Side-chain swaps in a nanobody against an Achromobacter DUF4440 protein

The surface this nanobody covers on its target, a DUF4440 domain-containing protein from Achromobacter, is made of helices and a neighboring strand-and-loop patch. It is rich in alanine, threonine and leucine, with charged side chains among them. All structures and binding effects described here are computed, and none has been checked by experiment.

Target sequence: MDTPPPQALALLRELRSAFIQGDWTALRATFAHAQFSIKGSATTVESFQRFLHARRFVLTDLVLERVLDLRARDDALVLNGRYALIGQRGTQASRDGIICDATLSLARSGALWLVTSLHAVCPPERALWHNRPNAEAPIDFADASACDGLALASHGIVAGCPWR

Starting nanobody sequence: QVQLVESGGGLVQAGDSLRLACAASGITFRIPSMGWFRQAPGKEREYIARILMVEGTAYYADSVKGRYTISRDNAKNTAYLQMNSLKPEDTANYYCAAGSALASRFRVETVSYWGQGTQVTVSS

Backbone model:
Amino acid sequence: MDTPPPQALALLRELRSAFIQGDWTALRATFAHAQFSIKGSATTVESFQRFLHARRFVLTDLVLERVLDLRARDDALVLNGRYALIGQRGTQASRDGIICDATLSLARSGALWLVTSLHAVCPPERALWHNRPNAEAPIDFADASACDGLALASHGIVAGCPWR
Amino acid sequence: QVQLVESGGGLVQAGDSLRLACAASGITFRIPSMGWFRQAPGKEREYIARILMVEGTAYYADSVKGRYTISRDNAKNTAYLQMNSLKPEDTANYYCAAGSALASRFRVETVSYWGQGTQVTVSS
């Protein structure tokens, strides 16, 4: 495995920063010509933003807990990583988390590094649950709450959602 | 293989307007962000403005807010800098730049591509 190019690693760090700072304008521009999916939750950066907003979830940290695979060349990088997505829901002091496996692909065109894809799977059985006063149940990223507000009415029943 | 070609510089008088253009060629991907820096004699290269090419969102340095407008034609991979109410202190070499949509990567030390520069001279 080749040593990852410094500019590709810098792009990874800045992507993490943009997600935890909620810089959705820059993220939409970054993924404008890239594939994006978070299984069961989002097929675009815009729909991911809406998914989080619908759940009143504010992402506060994105922790790479394990590198599952890293393939690097002078013109490409593919990172398969296990991430903890940490956030706060509504006005509660407690934090929720979920473990996602994400594959992020970067490619170089000349001197410019670009994101070409991000694909993630966040199974609900991997929810990180820190019991605190007033903590809600863990976020279910496989939940089809991107379907209109029906998911907010019941944790156990989501009528009319095609991927449940 | 990416090449940035600036045009529109020249000699103008104080109070005039000038429009710079920067066309990107040799690219098979859409450039995420384009922008402008300037360098006056004896000074460091200074960030002026950038635009997200797909989104169209523009950002400006405080020193030029209100007088400069950046725009783009995404189909042509071209950015434009409209400079109004020019002053002699705007005299500088103006450089087109291209790079990442992420703000921290659009700096002198992290820009991916530079144009050759076009001189703007503003006389009294």

Residues are numbered sequentially along each chain, without an antibody numbering scheme. At the start, the nanobody's CDR1 loop meets target His33, Ser109, Leu112 and Leu114. CDR2 lies over target Thr25, Arg28 and Ala29, while CDR3 reaches target Glu14, Ala29 and the stretch around Ala111. Each trial applies one or more swaps to the working design, the best version so far, and is judged against it.

Trial 1 makes R30P in CDR1, where the arginine rests against target His33. The swap is predicted to be beneficial and enters the working design. Proline keeps the His33 contact, and in CDR3 binder Arg105 gains a salt bridge with target Glu14. Proline restricts the backbone, so it may steady the loop in a useful shape, though the distant salt bridge could also contribute.

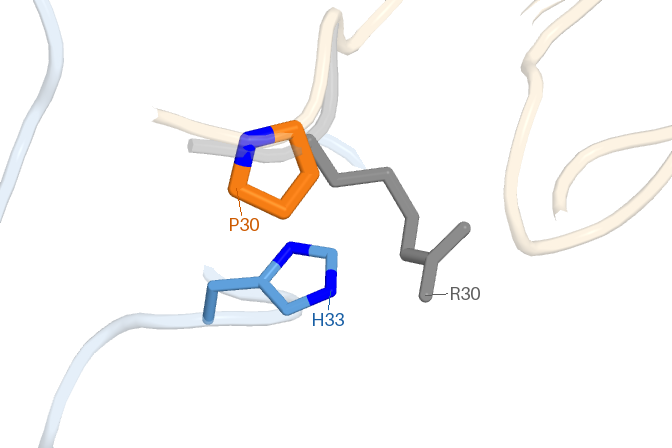
R30P beside target His33, with the old side chain gray, the new one orange and the target residue blue. Dashes in these pictures mark polar contacts in a single prediction; the text goes by what most predictions agree on, which may be fewer bonds.

Trial 2 combines F106W/S112A in CDR3. Binder Phe106 has no lasting contact with the target, while Ser112 lies against target Ala111 and Leu112. Predicted affinity is higher, and both swaps are kept. Trp106 likewise finds no stable partner, and binder Ala112 touches the same residues as the serine. Alanine may suit these nonpolar neighbors better, but neither swap can be credited alone.

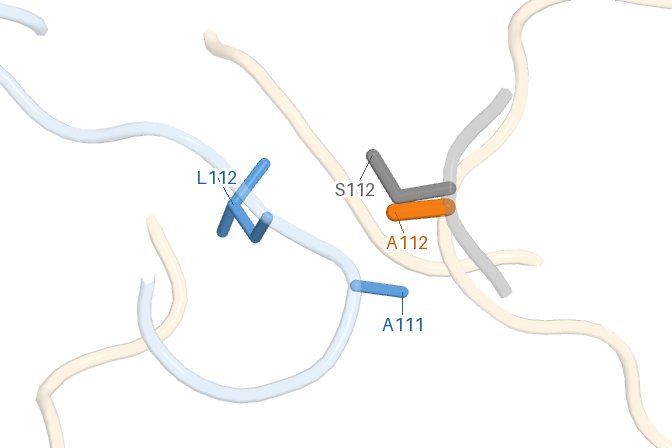
S112A with target Ala111 and Leu112.

Trial 3 tests A101N at a CDR3 alanine that touches target Ala29. The calculation disfavors it, so alanine stays. Asparagine still meets Ala29, but contacts shift elsewhere. Binder Tyr59 gains a hydrogen bond to target Asp23, and binder Leu102 reaches target Leu11 and Leu15, while binder Pro30, Pro32 and Leu52 lose target His33, Leu114 and Ala29, respectively. The larger, polar side chain probably nudges the nanobody out of its seat.

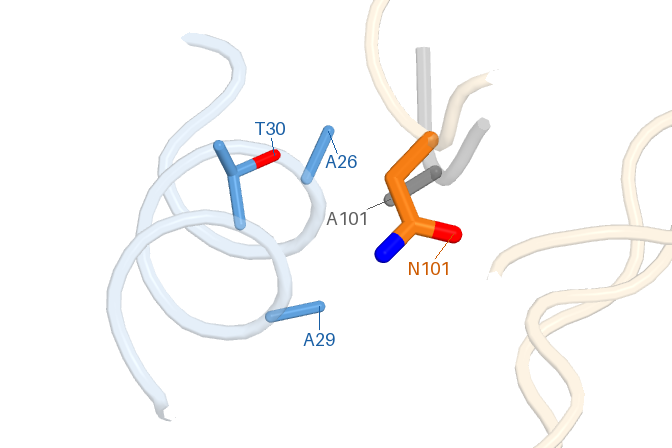
A101N with target Ala26, Ala29 and Thr30.

Trial 4 makes R105K in CDR3, where the arginine lies along target Glu14 and forms a salt bridge with it. This is predicted to weaken binding and is dropped. Lysine holds no steady contact, although binder Leu102 picks up target Leu15, Ala26 and Thr30. A positive charge alone seems insufficient here, and what likely matters is whether the side chain actually engages Glu14.

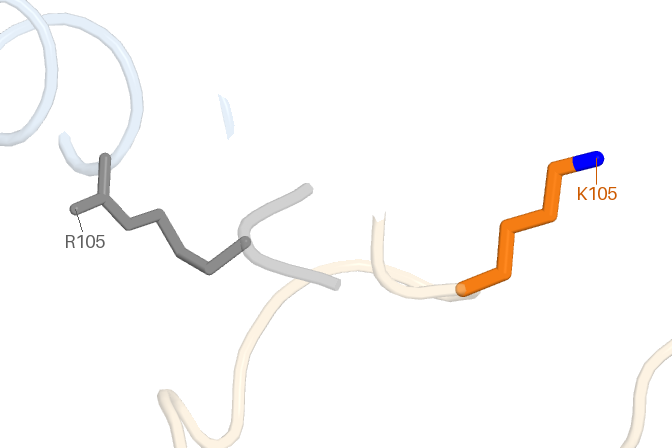
R105K, with the old binder overlaid on the new pose and no target residue near enough to draw.

Trial 5 pairs F29G/L102V. In CDR1, Phe29 covers target Ser109, Leu112 and Leu114, and in CDR3, Leu102 touches target Glu14. Predicted affinity is lower, and neither swap is kept. Glycine gives up the ring's contacts, while valine meets target Glu14, Leu15 and Thr30. Among other shifts, binder Glu55 loses its salt bridge with target Arg28, and binder Arg107 comes near the like-charged target Arg13. Uncovering the target leucines is a plausible cost, but the paired swaps leave the cause uncertain.

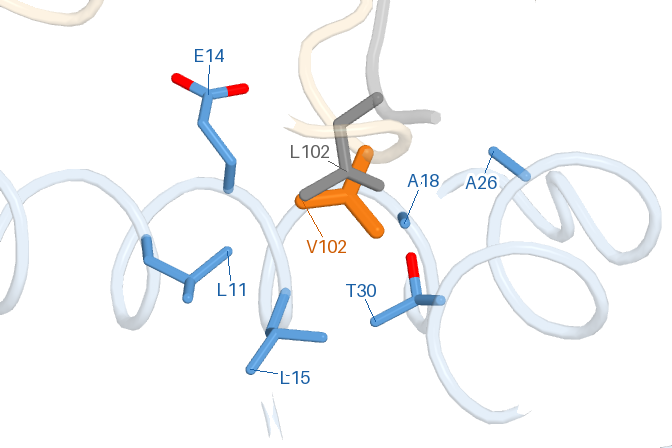
L102V among target Leu11, Glu14, Leu15, Ala18, Ala26 and Thr30.

Trial 6 introduces L52E in CDR2, where leucine sits against target Thr25 and Ala29. The swap is predicted to be strongly deleterious and is discarded. Glutamate retains only Ala29, and binder Ala101 loses its own contact with that residue. The likely problem is a carboxylate partly shielded from water on a largely nonpolar patch, with no charged partner to compensate.

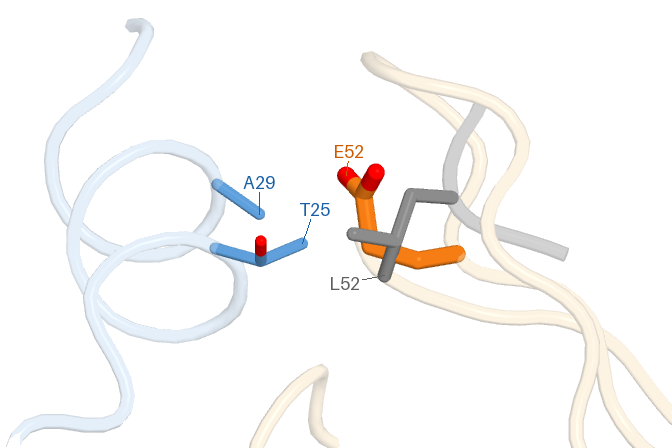
L52E with target Thr25 and Ala29.

Trial 7 makes L52D, replacing the same leucine over target Thr25 and Ala29 with a shorter acid. Predicted affinity is far lower, and leucine remains. Aspartate touches only Ala29. Binder Glu55 and Leu102 gain some contacts, but binder Arg105 loses its hold on target Glu14, salt bridge included. Since acids of both lengths fare badly, charge is a likelier culprit than reach.

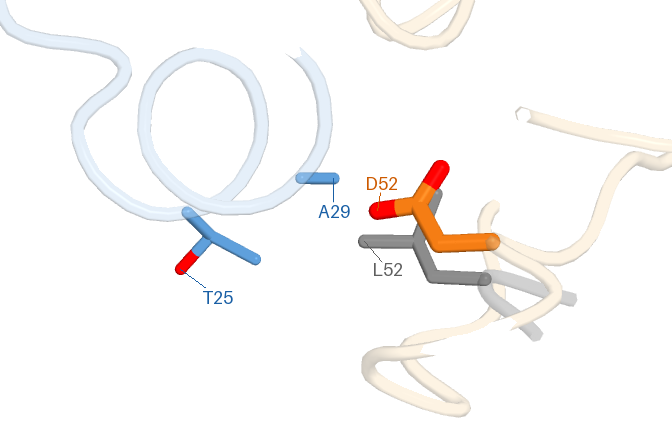
L52D with target Thr25 and Ala29.

Trial 8 joins L52I/V108P, changing the leucine that meets target Thr25 and Ala29 and a CDR3 valine with no steady target contact. The pair is predicted to be neutral, leaving the working design as it is. Isoleucine touches only Ala29, and proline gains no stable contact. Unless the swaps offset each other, the Thr25 contact appears dispensable when binder position 52 stays aliphatic.

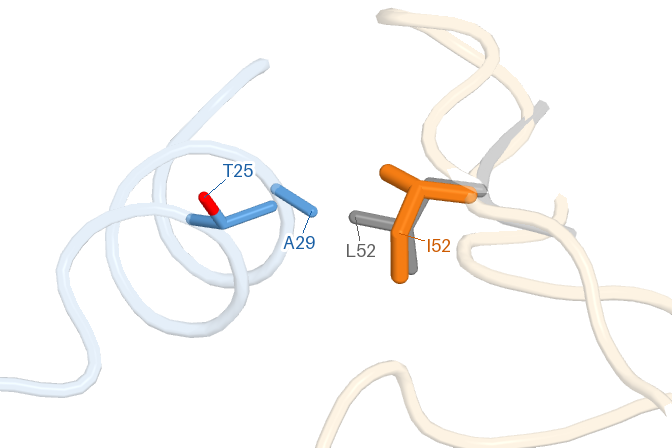
L52I with target Thr25 and Ala29.

Trial 9 tests V54S in CDR2, where valine only grazes target His33. The calculation favors the swap, and it is carried forward. Serine just brushes target Ala29 and Ala32, so the contacts do not explain the gain. One possibility is that a small polar group suits this position at the rim of the interface better than a hydrophobic one.

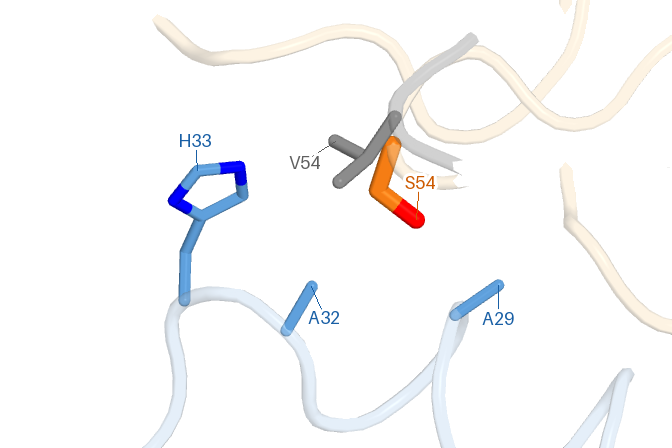
V54S near target Ala29, Ala32 and His33.

Trial 10 makes A112G, removing the CDR3 methyl group that rests on target Ala111 and Leu112. Predicted affinity is about the same, and alanine is retained. Glycine hardly reaches either residue. Binder Tyr113 adds contacts with target Gly110 and Leu112, while binder Pro32 loses Leu112. The neighboring tyrosine may make up for what the alanine supplied.

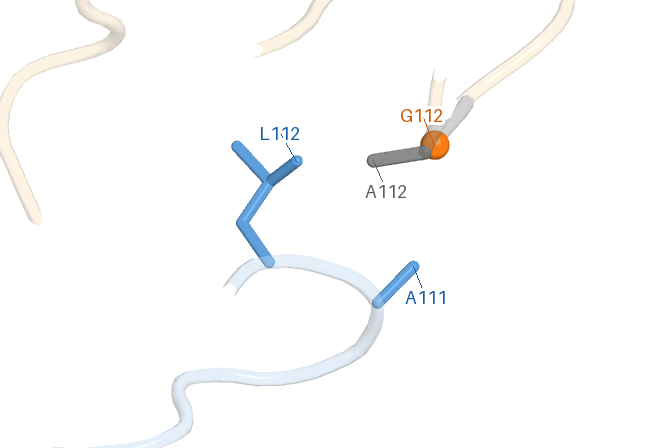
A112G with target Ala111 and Leu112.

Trial 11 tries L52Y, putting an aromatic ring where the CDR2 leucine touches target Thr25 and Ala29. It is predicted to weaken binding and is set aside. Tyrosine keeps those contacts and adds target Ala26. Binder Leu102 gains target Leu11, but binder Ser104 no longer lies snugly against target Glu14. The bulky ring may disturb the fit of nearby CDR3, a reminder that touching more of the target need not help.

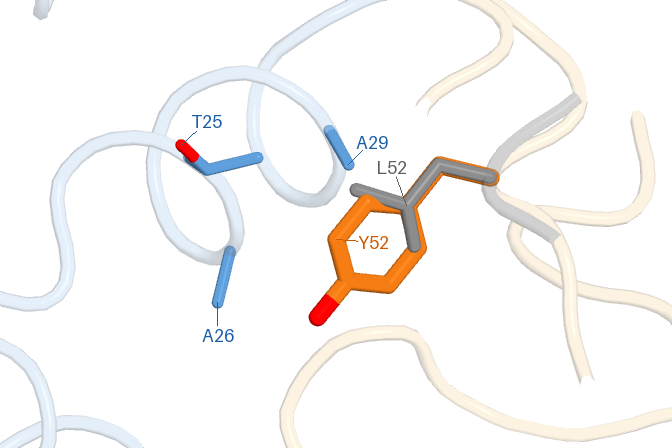
L52Y with target Thr25, Ala26 and Ala29.

Trial 12 makes S33A at a CDR1 serine that has no regular contact with the target. The swap is predicted to be neutral and is not adopted. Alanine makes no steady contact either, which suggests that the hydroxyl contributes little to this interface.

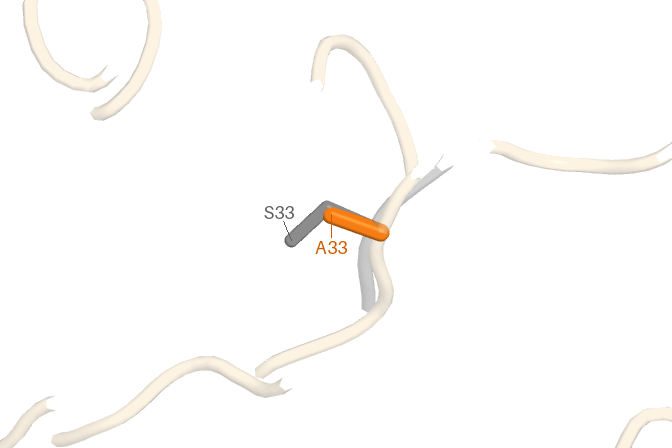
S33A, with no target residue near enough to draw.

Trial 13 introduces A103P in CDR3, where the alanine lacks a stable target partner. The calculation shows no clear preference, so alanine stays. Proline skims target Asp23 and Ala26. The loop seems to accommodate the ring, but neither its stiffness nor these faint contacts bring an evident advantage.

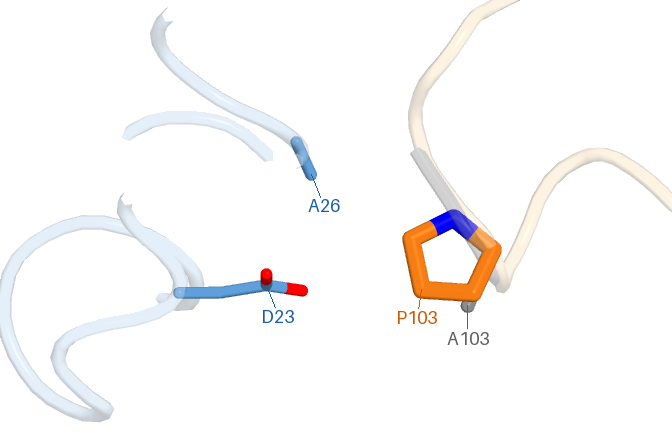
A103P near target Asp23 and Ala26.

Trial 14 tests R105S. In the working design, this CDR3 arginine lies against target Glu14, forms a salt bridge with it and donates a hydrogen bond to the backbone of target Gln7. Predicted affinity is essentially unchanged, and arginine is kept. Serine replaces these contacts with a hydrogen bond to Glu14. Set beside the lysine result, this suggests that a direct polar link to Glu14 matters more than positive charge.

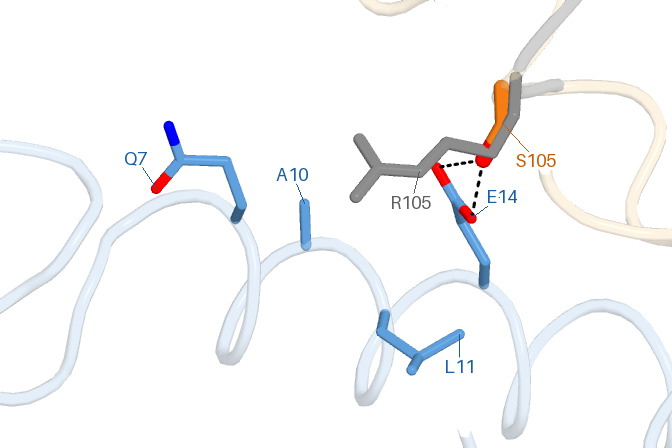
R105S with target Gln7, Ala10, Leu11 and Glu14.

Trial 15 makes T57V in CDR2, where threonine leans on target Thr25. The change is predicted to be neutral and is left out. Valine preserves the contact, and binder Glu55 additionally touches target Ala29. Threonine and valine have similar branched shapes, so shape probably counts for more here than the hydroxyl does.

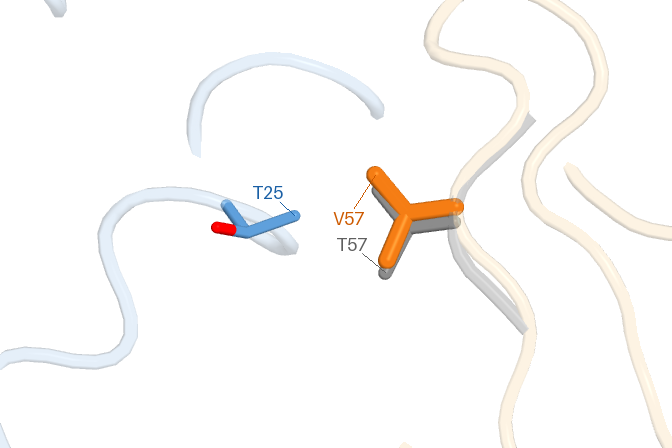
T57V beside target Thr25.

Trial 16 tries F29Y at the CDR1 ring covering target Ser109, Leu112 and Leu114. Predicted affinity stays about level, and phenylalanine remains. Tyrosine keeps those contacts and adds a hydrogen bond to the backbone of Ser109. That bond may only repay the cost of taking the hydroxyl out of water.

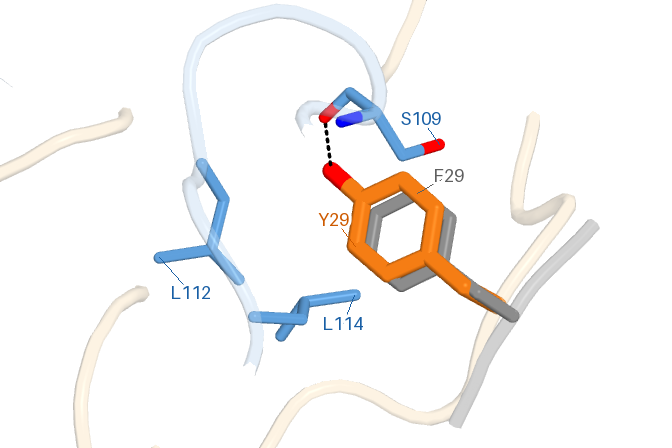
F29Y with target Ser109, Leu112 and Leu114.

The best design overall carries R30P/V54S/F106W/S112A. The calculation strongly favors it over the starting nanobody, and its interface is modeled with confidence.

Final nanobody sequence: QVQLVESGGGLVQAGDSLRLACAASGITFPIPSMGWFRQAPGKEREYIARILMSEGTAYYADSVKGRYTISRDNAKNTAYLQMNSLKPEDTANYYCAAGSALASRWRVETVAYWGQGTQVTVSS

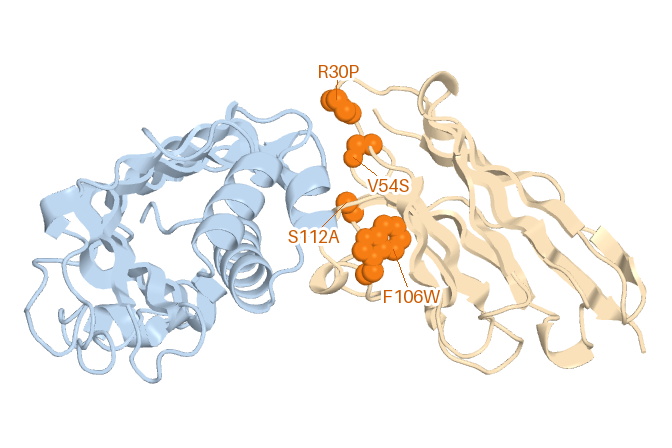
The whole final complex, with the target pale blue, the binder pale orange and the side chains that differ from the start as orange spheres.

Against this target, the predictions favor compact nonpolar side chains over the helix bearing Thr25 and Ala29: leucine, or perhaps isoleucine, at binder position 52, alanine at 101, and threonine or valine at 57. Alongside them, binder Glu55 pairs with target Arg28. Target Glu14 is held by binder Leu102, Ser104 and a polar partner at 105, where arginine and serine serve about equally. The patch from target Ser109 to Leu114 takes an aromatic ring at binder position 29, together with Pro32, a small residue at 112 and the hydrogen bonds from Tyr113 to the target backbone.

The predictions also favor proline at binder position 30, serine at 54, and Trp106 with Ala112 as a pair. They argue most strongly against an acid at 52, and also against tyrosine there, asparagine at 101, lysine at 105, and glycine at 29 combined with valine at 102.